# Editing a minibinder against RNA polymerase sigma-24

The target is bacterial RNA polymerase subunit sigma-24.

Target sequence: MDEHDAIEKCQKGELEHFSVLYEEYFQKIYNFLYYRTFHKETAEDITSKTFIKALEKIGTFEEGKGTFSAWIYRIARNTLFDHWRVSKETVDIEEVWEIGESDKVEEGLDLKEDIGKAQKYLKKLPKDQRDVVLMRVWDELSYKEIADITGKSEGACKVMFSRVINKLRKEI

Starting binder: MDDREERRRRLRRRIRRFKDQLNKQGGDDPEAREVFFIMMLISIFYEALNDGDDDDDDDDEDFELVERLLSIAERYMERLAR

Folding the sequences together gives this model.
């Protein structure tokens, strides 16, 4: 059974077919959440909430307005933001972008300095720009999908990423 | 296929293998966060190689930087996997 058929059956109330969608997206959604929380139990909890919400809301999904992929990532992202609003103990996205002064970085001093400059720049990015970068290069989402998820235009996402690349070239 | 495209494909395979390894490692290890950041830089510069126009004069430097960063990340992962 393909994704389209599973969506249609779920929208008609045959919810036993939701397992097809769960199996297709579970690992992708978990990885998305893990690399934004760096805590396995938290990522598991938010993943579960994401799929519960997706099941509850699948009747509202409209294929003409975007892909199911973008739709479920949007639910995951919103669920993560809800979690951050309530929790004070969760590693936030700003901590994900941090390198400590580890004795275990063993390459030459010039490259360590370049990595440090890149870190300073990336930590200063507005949160929405960091999110687009992460979606593009780690989650491997298309600019169309990212635009759908974030509510930004596809062109704005491309311009943001191009600025990040160009700035990093200057710093390194 | 030309040398530049073959070089890009080799980097892509190394990066994908590394990301798969990170996904299997998963956990709260502080060093995993450092490896993740290095891999983020690698992925950003690799994407620049993919999206850049053919008239970008910085390609060789970008290739070399990605390769150096990936070597650092790989040594980090070997130590974590002990």
């Amino acid at each position: 059974m393909d994704e389209h058929d599973a969506i249609e059956k779920c929208q008609k109330g045959e919810l036993e077919h939701f397992s097809v969608l769960y199996e297709e997206y579970f690992q992708k959604i978990y990885n998305f959440l893990y690399y934004r929380t760096f805590h396995k139990e938290t990522a598991e909890d938010i993943t579960s909430k994401t799929f519960i919400k997706a099941l509850e809301k699948i009747g509202t999904f409209e294929e003409g307005k975007g892909t199911f992929s973008a739709w479920i990532y949007r639910i995951a992202r919103n669920t993560l933001f809800d979690h951050w609003r309530v929790s004070k103990e969760t590693v936030d996205i700003e901590e994900v972008w941090e390198i400590g002064e580890s004795d275990k970085v063993e390459e030459g001093l010039d490259l360590k300095e370049d990595i440090g400059k890149a870190q300073k720049y990336l930590k200063k990015l507005p949160k929405d720009q960091r999110d687009v970068v992460l979606m593009r290069v780690w989650d491997e989402l298309s600019y169309k999908e990212i635009a759908d998820i974030t509510g930004k235009s596809e062109g704005a996402c491309k311009v943001m990423f191009s600025r990040v690349i160009n700035k990093l070239r200057k710093e390194i | 296929m030309d040398d530049r495209e073959e070089r890009r494909r080799r980097l892509r395979r190394r990066i994908r293998r590394f990301k798969d390894q990170l996904n299997k490692q998963g956990g709260d290890d502080p060093e995993a966060r450092e490896v993740f950041f290095i891999m983020m830089l690698i992925s950003i510069f690799y994407e620049a190689l993919n999206d850049g126009d053919d008239d970008d004069d910085d390609d060789d430097e970008d290739f070399e930087l990605v390769e150096r960063l990936l070597s650092i990340a790989e040594r980090y992962m070997e130590r974590l996997a002990r």

Every structure and outcome here is a computed prediction, and no binding was measured.

## 1. Arg79 to Ile

The binder's Arg79, on helix 3, forms a salt bridge with target Glu106 and hydrogen-bonds to the Lys104 backbone. Does changing it to Ile help or harm predicted binding?

Neither, really. Ile rests against target Lys104 and Val105, perhaps offsetting the lost polar links. The starting design remains the running best.

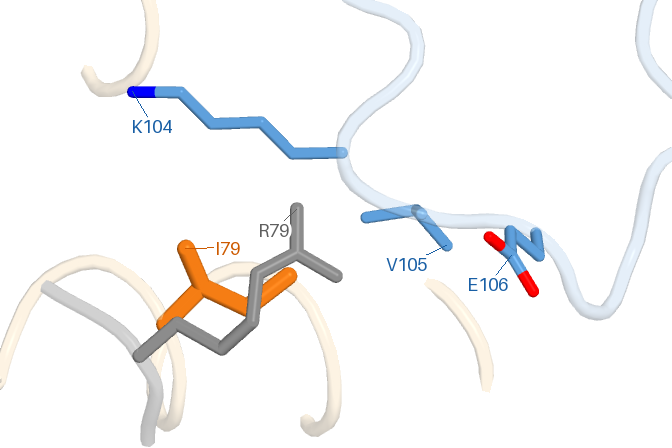
Arg79 to Ile near target Lys104, Val105 and Glu106, with the old side chain gray, the new orange and the target blue. Each close-up shows one of several predicted models, with close polar atoms joined by dashes; the text follows the consensus of the predictions, so the two can differ.

## 2. Arg68 to Lys

Arg68, also on helix 3, pairs with target Asp110 and touches Leu111. What is the net predicted effect of Lys here?

Essentially none, so Arg stays. Lys keeps both contacts, suggesting that either long, positive side chain serves.

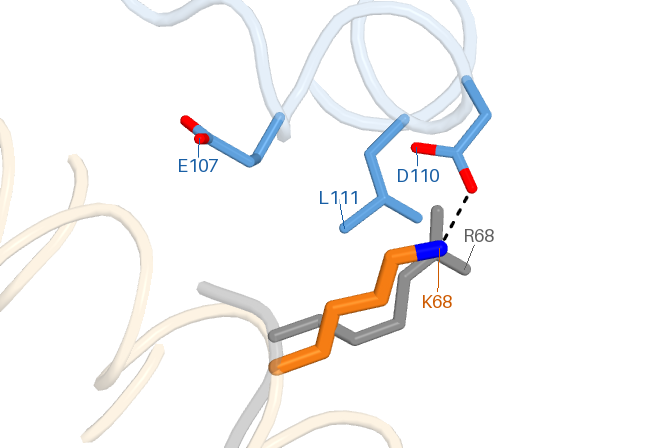
Arg68 to Lys near target Asp110 and Leu111.

## 3. Tyr76 to Trp

Helix 3's Tyr76 touches target Lys104 and Val105 and hydrogen-bonds to their backbone. Suppose it becomes Trp: what happens to modelled binding?

Probably little, and Tyr stays. Trp keeps only the Val105 contact, so those hydrogen bonds appear dispensable.

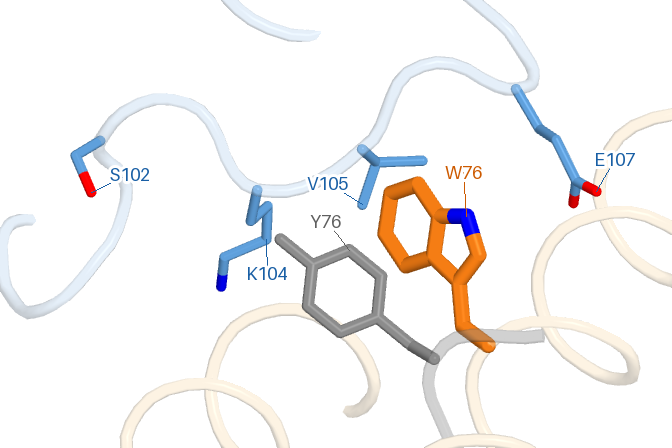
Tyr76 to Trp near target Lys104 and Val105.

## 4. Lys19 to Arg, Leu22 to Ile, Phe36 to Arg, Ile72 to Thr

On helix 1, Lys19 meets target Val137, Trp138 and Glu140, and Leu22 touches Trp138. Helix 2's Phe36 nestles among target Tyr35, Phe38, Val96, Leu134 and Trp138, while helix 3's Ile72 touches Glu107 and Leu111. Is this variant predicted to bind worse than the running best?

Yes, and it is dropped. Arg19 keeps its partners, but Ile22 loses Trp138, Thr72 shifts to Leu109, and Arg36 retains only Tyr35 and Phe38. Putting charge in a hydrophobic pocket is a plausible cause, though no edit is isolated.

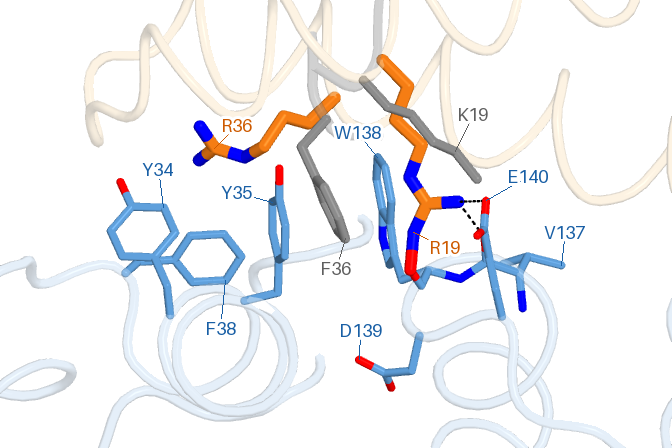
Phe36 to Arg and Lys19 to Arg near target Tyr35, Phe38, Trp138 and Glu140.

## 5. Asp28 to Met, Glu34 to Asn, Phe37 to Tyr, Ala48 to Tyr

The binder's loop residue Asp28 touches target His39. On helix 2, Glu34 meets target Ile99 and Ser102, Phe37 lies among Trp97, Ile99, Ile115, Gln119 and Leu122, and Ala48 touches Ile165. Do these edits help or harm predicted binding?

They harm it and are discarded. Met28 moves to target Tyr34 and Phe38, Asn34 only grazes Ser102, and Tyr48 keeps Ile165. Tyr37 hydrogen-bonds to the Trp97 backbone but loses Ile99, Ile115 and Leu122. Its hydroxyl may suit this oily pocket poorly, though any of the edits could contribute.

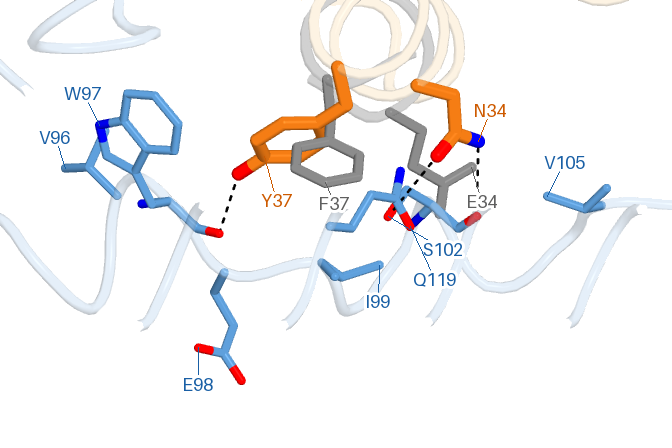
Phe37 to Tyr and Glu34 to Asn near target Trp97, Ile99, Ser102 and Gln119.

## 6. Met39 to Leu

Met39, on helix 2, leans on target Trp138. What is the net effect of Leu in the model?

A gain in predicted binding, making this the running best. Leu still touches Trp138, while binder Leu22 now reaches target Tyr35 and Asp28 hydrogen-bonds to the Lys40 backbone. The less flexible side chain may seat this region better.

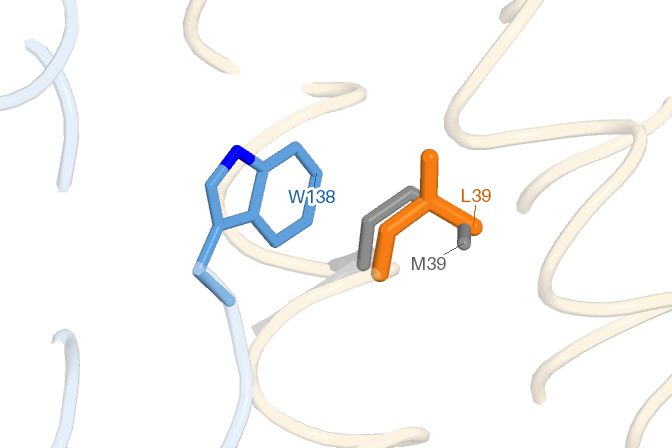
Met39 to Leu beside target Trp138.

## 7. Asn23 to Val, Arg33 to Lys, Phe36 to Lys, Phe37 to Tyr

Helix 1's Asn23 hydrogen-bonds to target Tyr35, and helix 2's Arg33 touches Phe38 and pairs with Glu95. Phe36 and Phe37 fill their hydrophobic pockets. Suppose all four change: what happens?

Predicted binding weakens greatly, so none is kept. Val23 touches target Tyr30, Asn31 and Tyr35 without hydrogen bonding, and Lys33 merely brushes Phe38. Lys36 holds only Phe38, and Tyr37 only Gln119 and Leu122. Disturbing both pockets at once probably matters, though the blame cannot be divided.

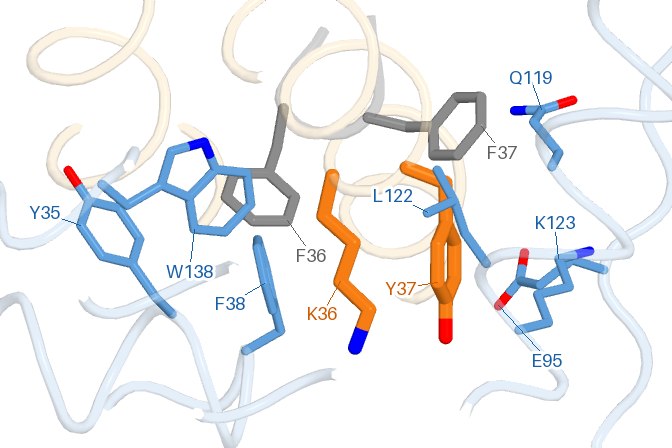
Phe37 to Tyr and Phe36 to Lys near target Phe38, Gln119, Leu122 and Trp138.

## 8. Ser43 to Met

Ser43, on helix 2, sits against target Val137. Is the Met variant predicted to bind worse than the running best?

Yes, so Ser stays. Met adds contact with Trp138, but binder Lys19, Asp28 and Glu34 shift or lose their hydrogen bonds to the target's backbone. The extra bulk may nudge the binder out of position.

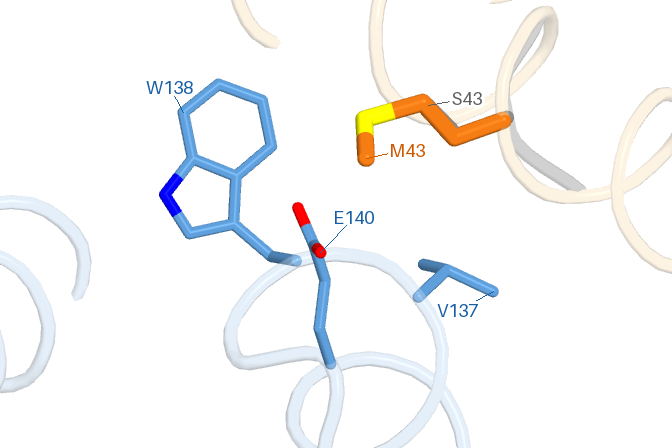
Ser43 to Met near target Val137 and Trp138.

## 9. Asp62 to Tyr

Helix 3's Asp62 forms a salt bridge with target Arg169. Does Tyr help or harm modelled binding?

Neither appreciably, and the running best stands. The ring lies against Arg169, apparently an even trade for the charge pair.

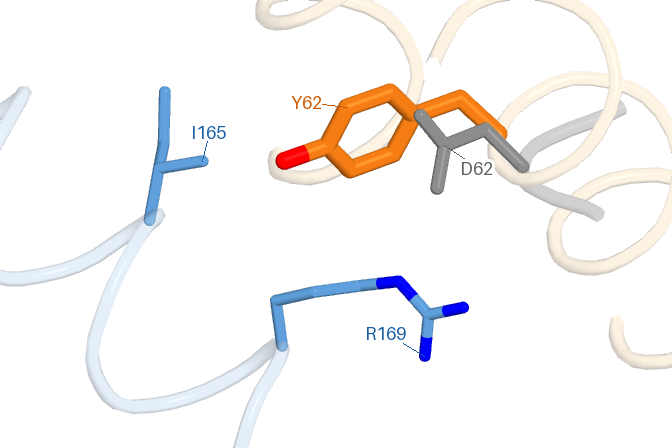
Asp62 to Tyr beside target Arg169.

## 10. Glu34 to Gln

Helix 2's Glu34 touches target Ile99 and now hydrogen-bonds to the Gly100 backbone. What is the net predicted effect of Gln?

About none, so Glu stays. Gln keeps Ile99 without the hydrogen bond, suggesting that the charge matters little.

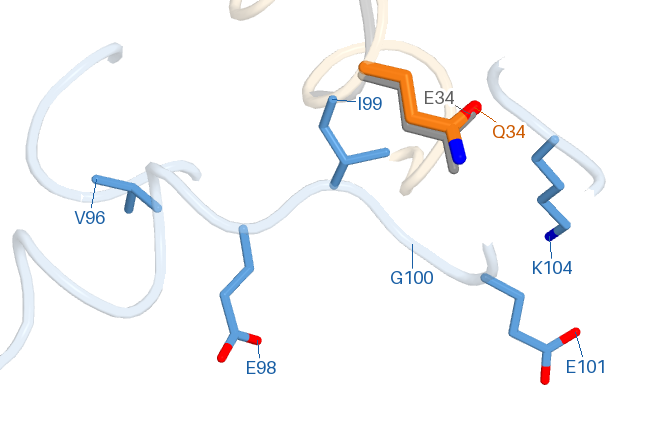
Glu34 to Gln near target Ile99 and Gly100.

## 11. Arg33 to Asn

Arg33 reaches from helix 2 to target Phe38 and Glu95. Suppose it becomes Asn: how does the prediction respond?

Binding likely weakens, and the edit is dropped. Asn keeps Phe38 but loses the salt bridge, and is probably too short to find replacement contacts.

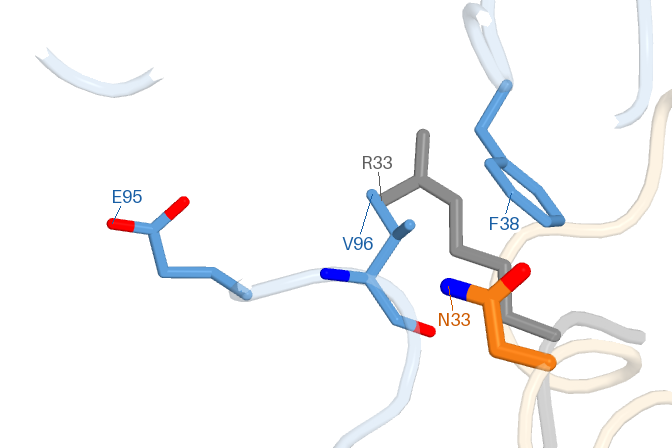
Arg33 to Asn near target Phe38 and Glu95.

## 12. Phe45 to Val

Helix 2's Phe45 covers target Leu168, Arg169 and Ile172. Is the Val variant expected to bind worse than the running best?

Yes, so Phe stays. Val makes no lasting contact with the target. It is hydrophobic, but seemingly too small to span the gap.

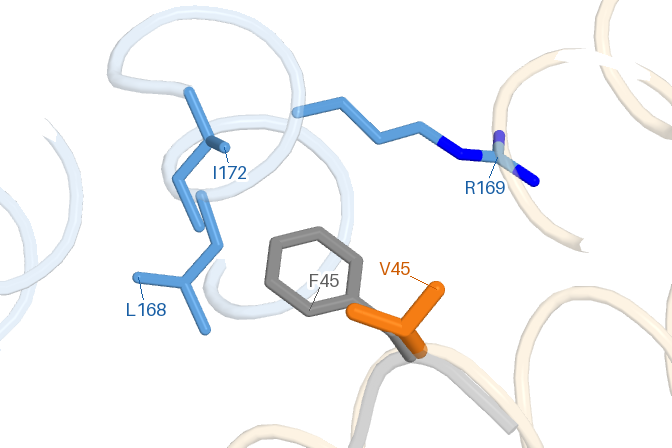
Phe45 to Val near target Leu168, Arg169 and Ile172.

## 13. Asp28 to Ser

The loop's Asp28 touches target His39 and hydrogen-bonds to the Lys40 backbone. Does Ser help or harm predicted binding?

It harms it, and Asp stays. Ser loses both partners and only skims target Tyr34. Aspartate's reach and charge may suit this basic spot, although the hydrogen bond alone vanished in round 9 without evident cost.

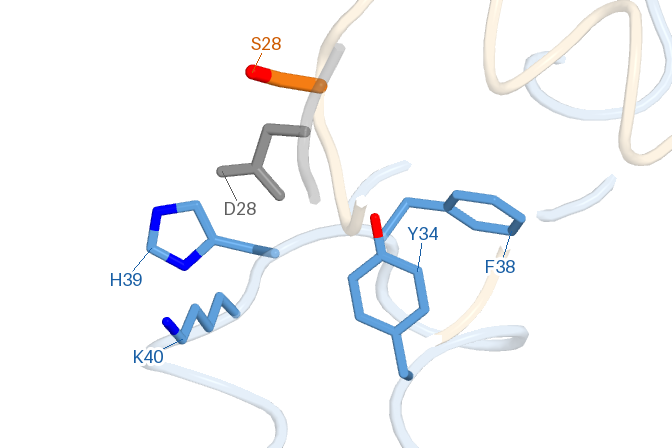
Asp28 to Ser near target Tyr34, His39 and Lys40.

## 14. Glu47 to Gln

Helix 2's Glu47 pairs with target Arg136 and touches Phe161. What is the net predicted effect of Gln?

A loss in binding, so Glu stays. Gln touches both residues but cannot form the salt bridge. Since the shapes are so alike, charge is the likely difference, even though binder Asp51 now pairs with Arg136.

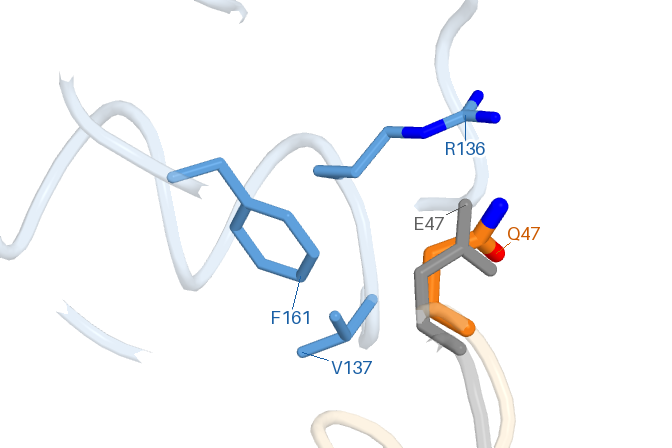
Glu47 to Gln near target Arg136 and Phe161.

## 15. Lys19 to Arg, Asn23 to Asp, Arg33 to Phe, Asp62 to Tyr

Binder Lys19 meets target Val137, Trp138 and Glu140, and Asn23 bonds to Tyr35. Arg33 engages Phe38 and Glu95, while Asp62 pairs with Arg169. Suppose all four are edited: what happens?

Predicted binding improves, giving a new running best. Arg19 keeps Glu140 and hydrogen-bonds to the Trp138 backbone, and Asp23 bonds to both Asn31 and Tyr35. Phe33 trades the salt bridge for broad contact with Phe38, Val96, Trp97 and Glu98. Tyr62 rests on Arg169, which binder Glu61 now pairs with. The added ring contacts and hydrogen bonds may explain the gain, but no single edit can be credited.

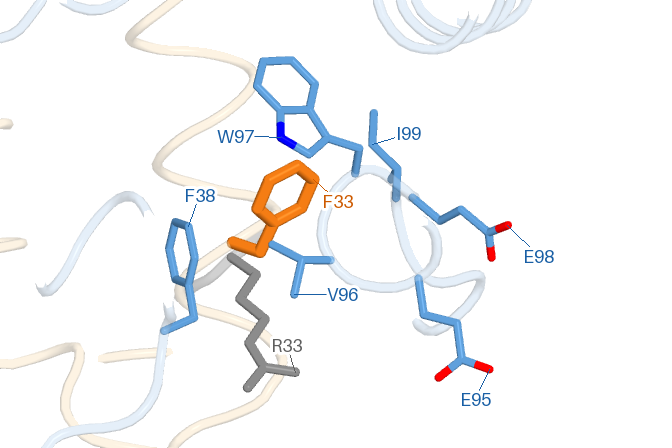
Arg33 to Phe near target Phe38, Val96, Trp97 and Glu98.

## 16. Arg19 to Lys, Ala32 to Ser, Leu41 to Ile, Leu65 to Ile

Binder Arg19 holds target Trp138 and Glu140. On helix 2, Ala32 grazes target Tyr34 and Phe38, and Leu41 touches Ala118, while helix 3's Leu65 touches Ile172. Is this variant predicted to bind worse than the running best?

Yes, and it is set aside. Lys19 loses the Glu140 salt bridge and Ser32 has no stable partner, while Ile41 adds Gln119 and Leu122 and Ile65 keeps Ile172. The lost bridge could contribute, as could Ser and Ile being poorer helix formers than the residues they replace.

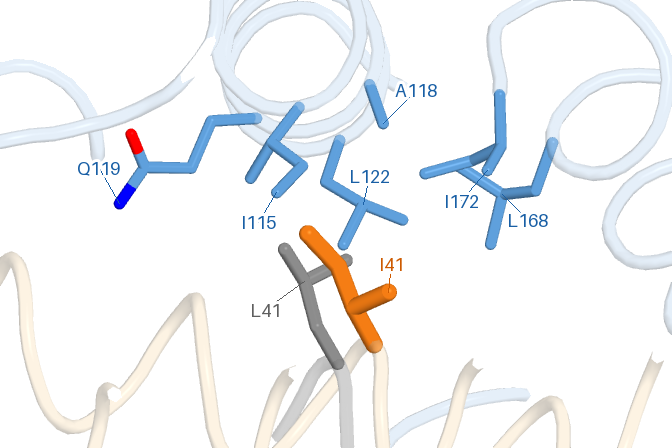
Leu41 to Ile near target Ala118, Gln119 and Leu122.

## What this target wants

The overall best comes from round 15, carrying Met39 to Leu along with Lys19 to Arg, Asn23 to Asp, Arg33 to Phe and Asp62 to Tyr. Its interface is modelled confidently, and its predicted binding is far better than the starting design's.

Final binder: MDDREERRRRLRRRIRRFRDQLDKQGGDDPEAFEVFFILMLISIFYEALNDGDDDDDDDDEYFELVERLLSIAERYMERLAR

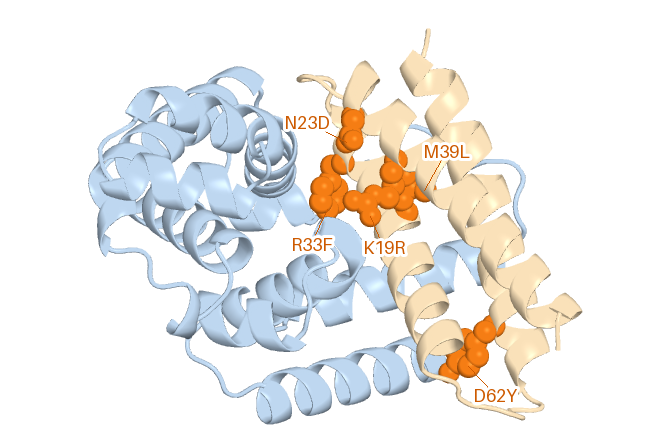
The final complex, with the target pale blue, the binder pale orange and changed side chains as orange spheres.

The predictions favor a hydrophobic face on binder helix 2. Phe45 needs its reach toward target Leu168 and Ile172, Leu39 suits Trp138, and Ser43 does better small against Val137. Phe36 and Phe37 fill the pockets around target Trp138 and Trp97, with Phe33 alongside, though the evidence for these rings comes from combined edits.

Around that core, the predictions favor Glu47 facing target Arg136 and Asp28 near His39 and Lys40. They more tentatively favor Arg19 facing Glu140 and Asp23 beside Asn31 and Tyr35. Binder positions 34, 62, 68, 76 and 79 tolerate the single edits tried. The models argue against shrinking residues 28, 33 or 45, enlarging 43, neutralizing 47 and, probably, placing charged or polar groups at 36 and 37.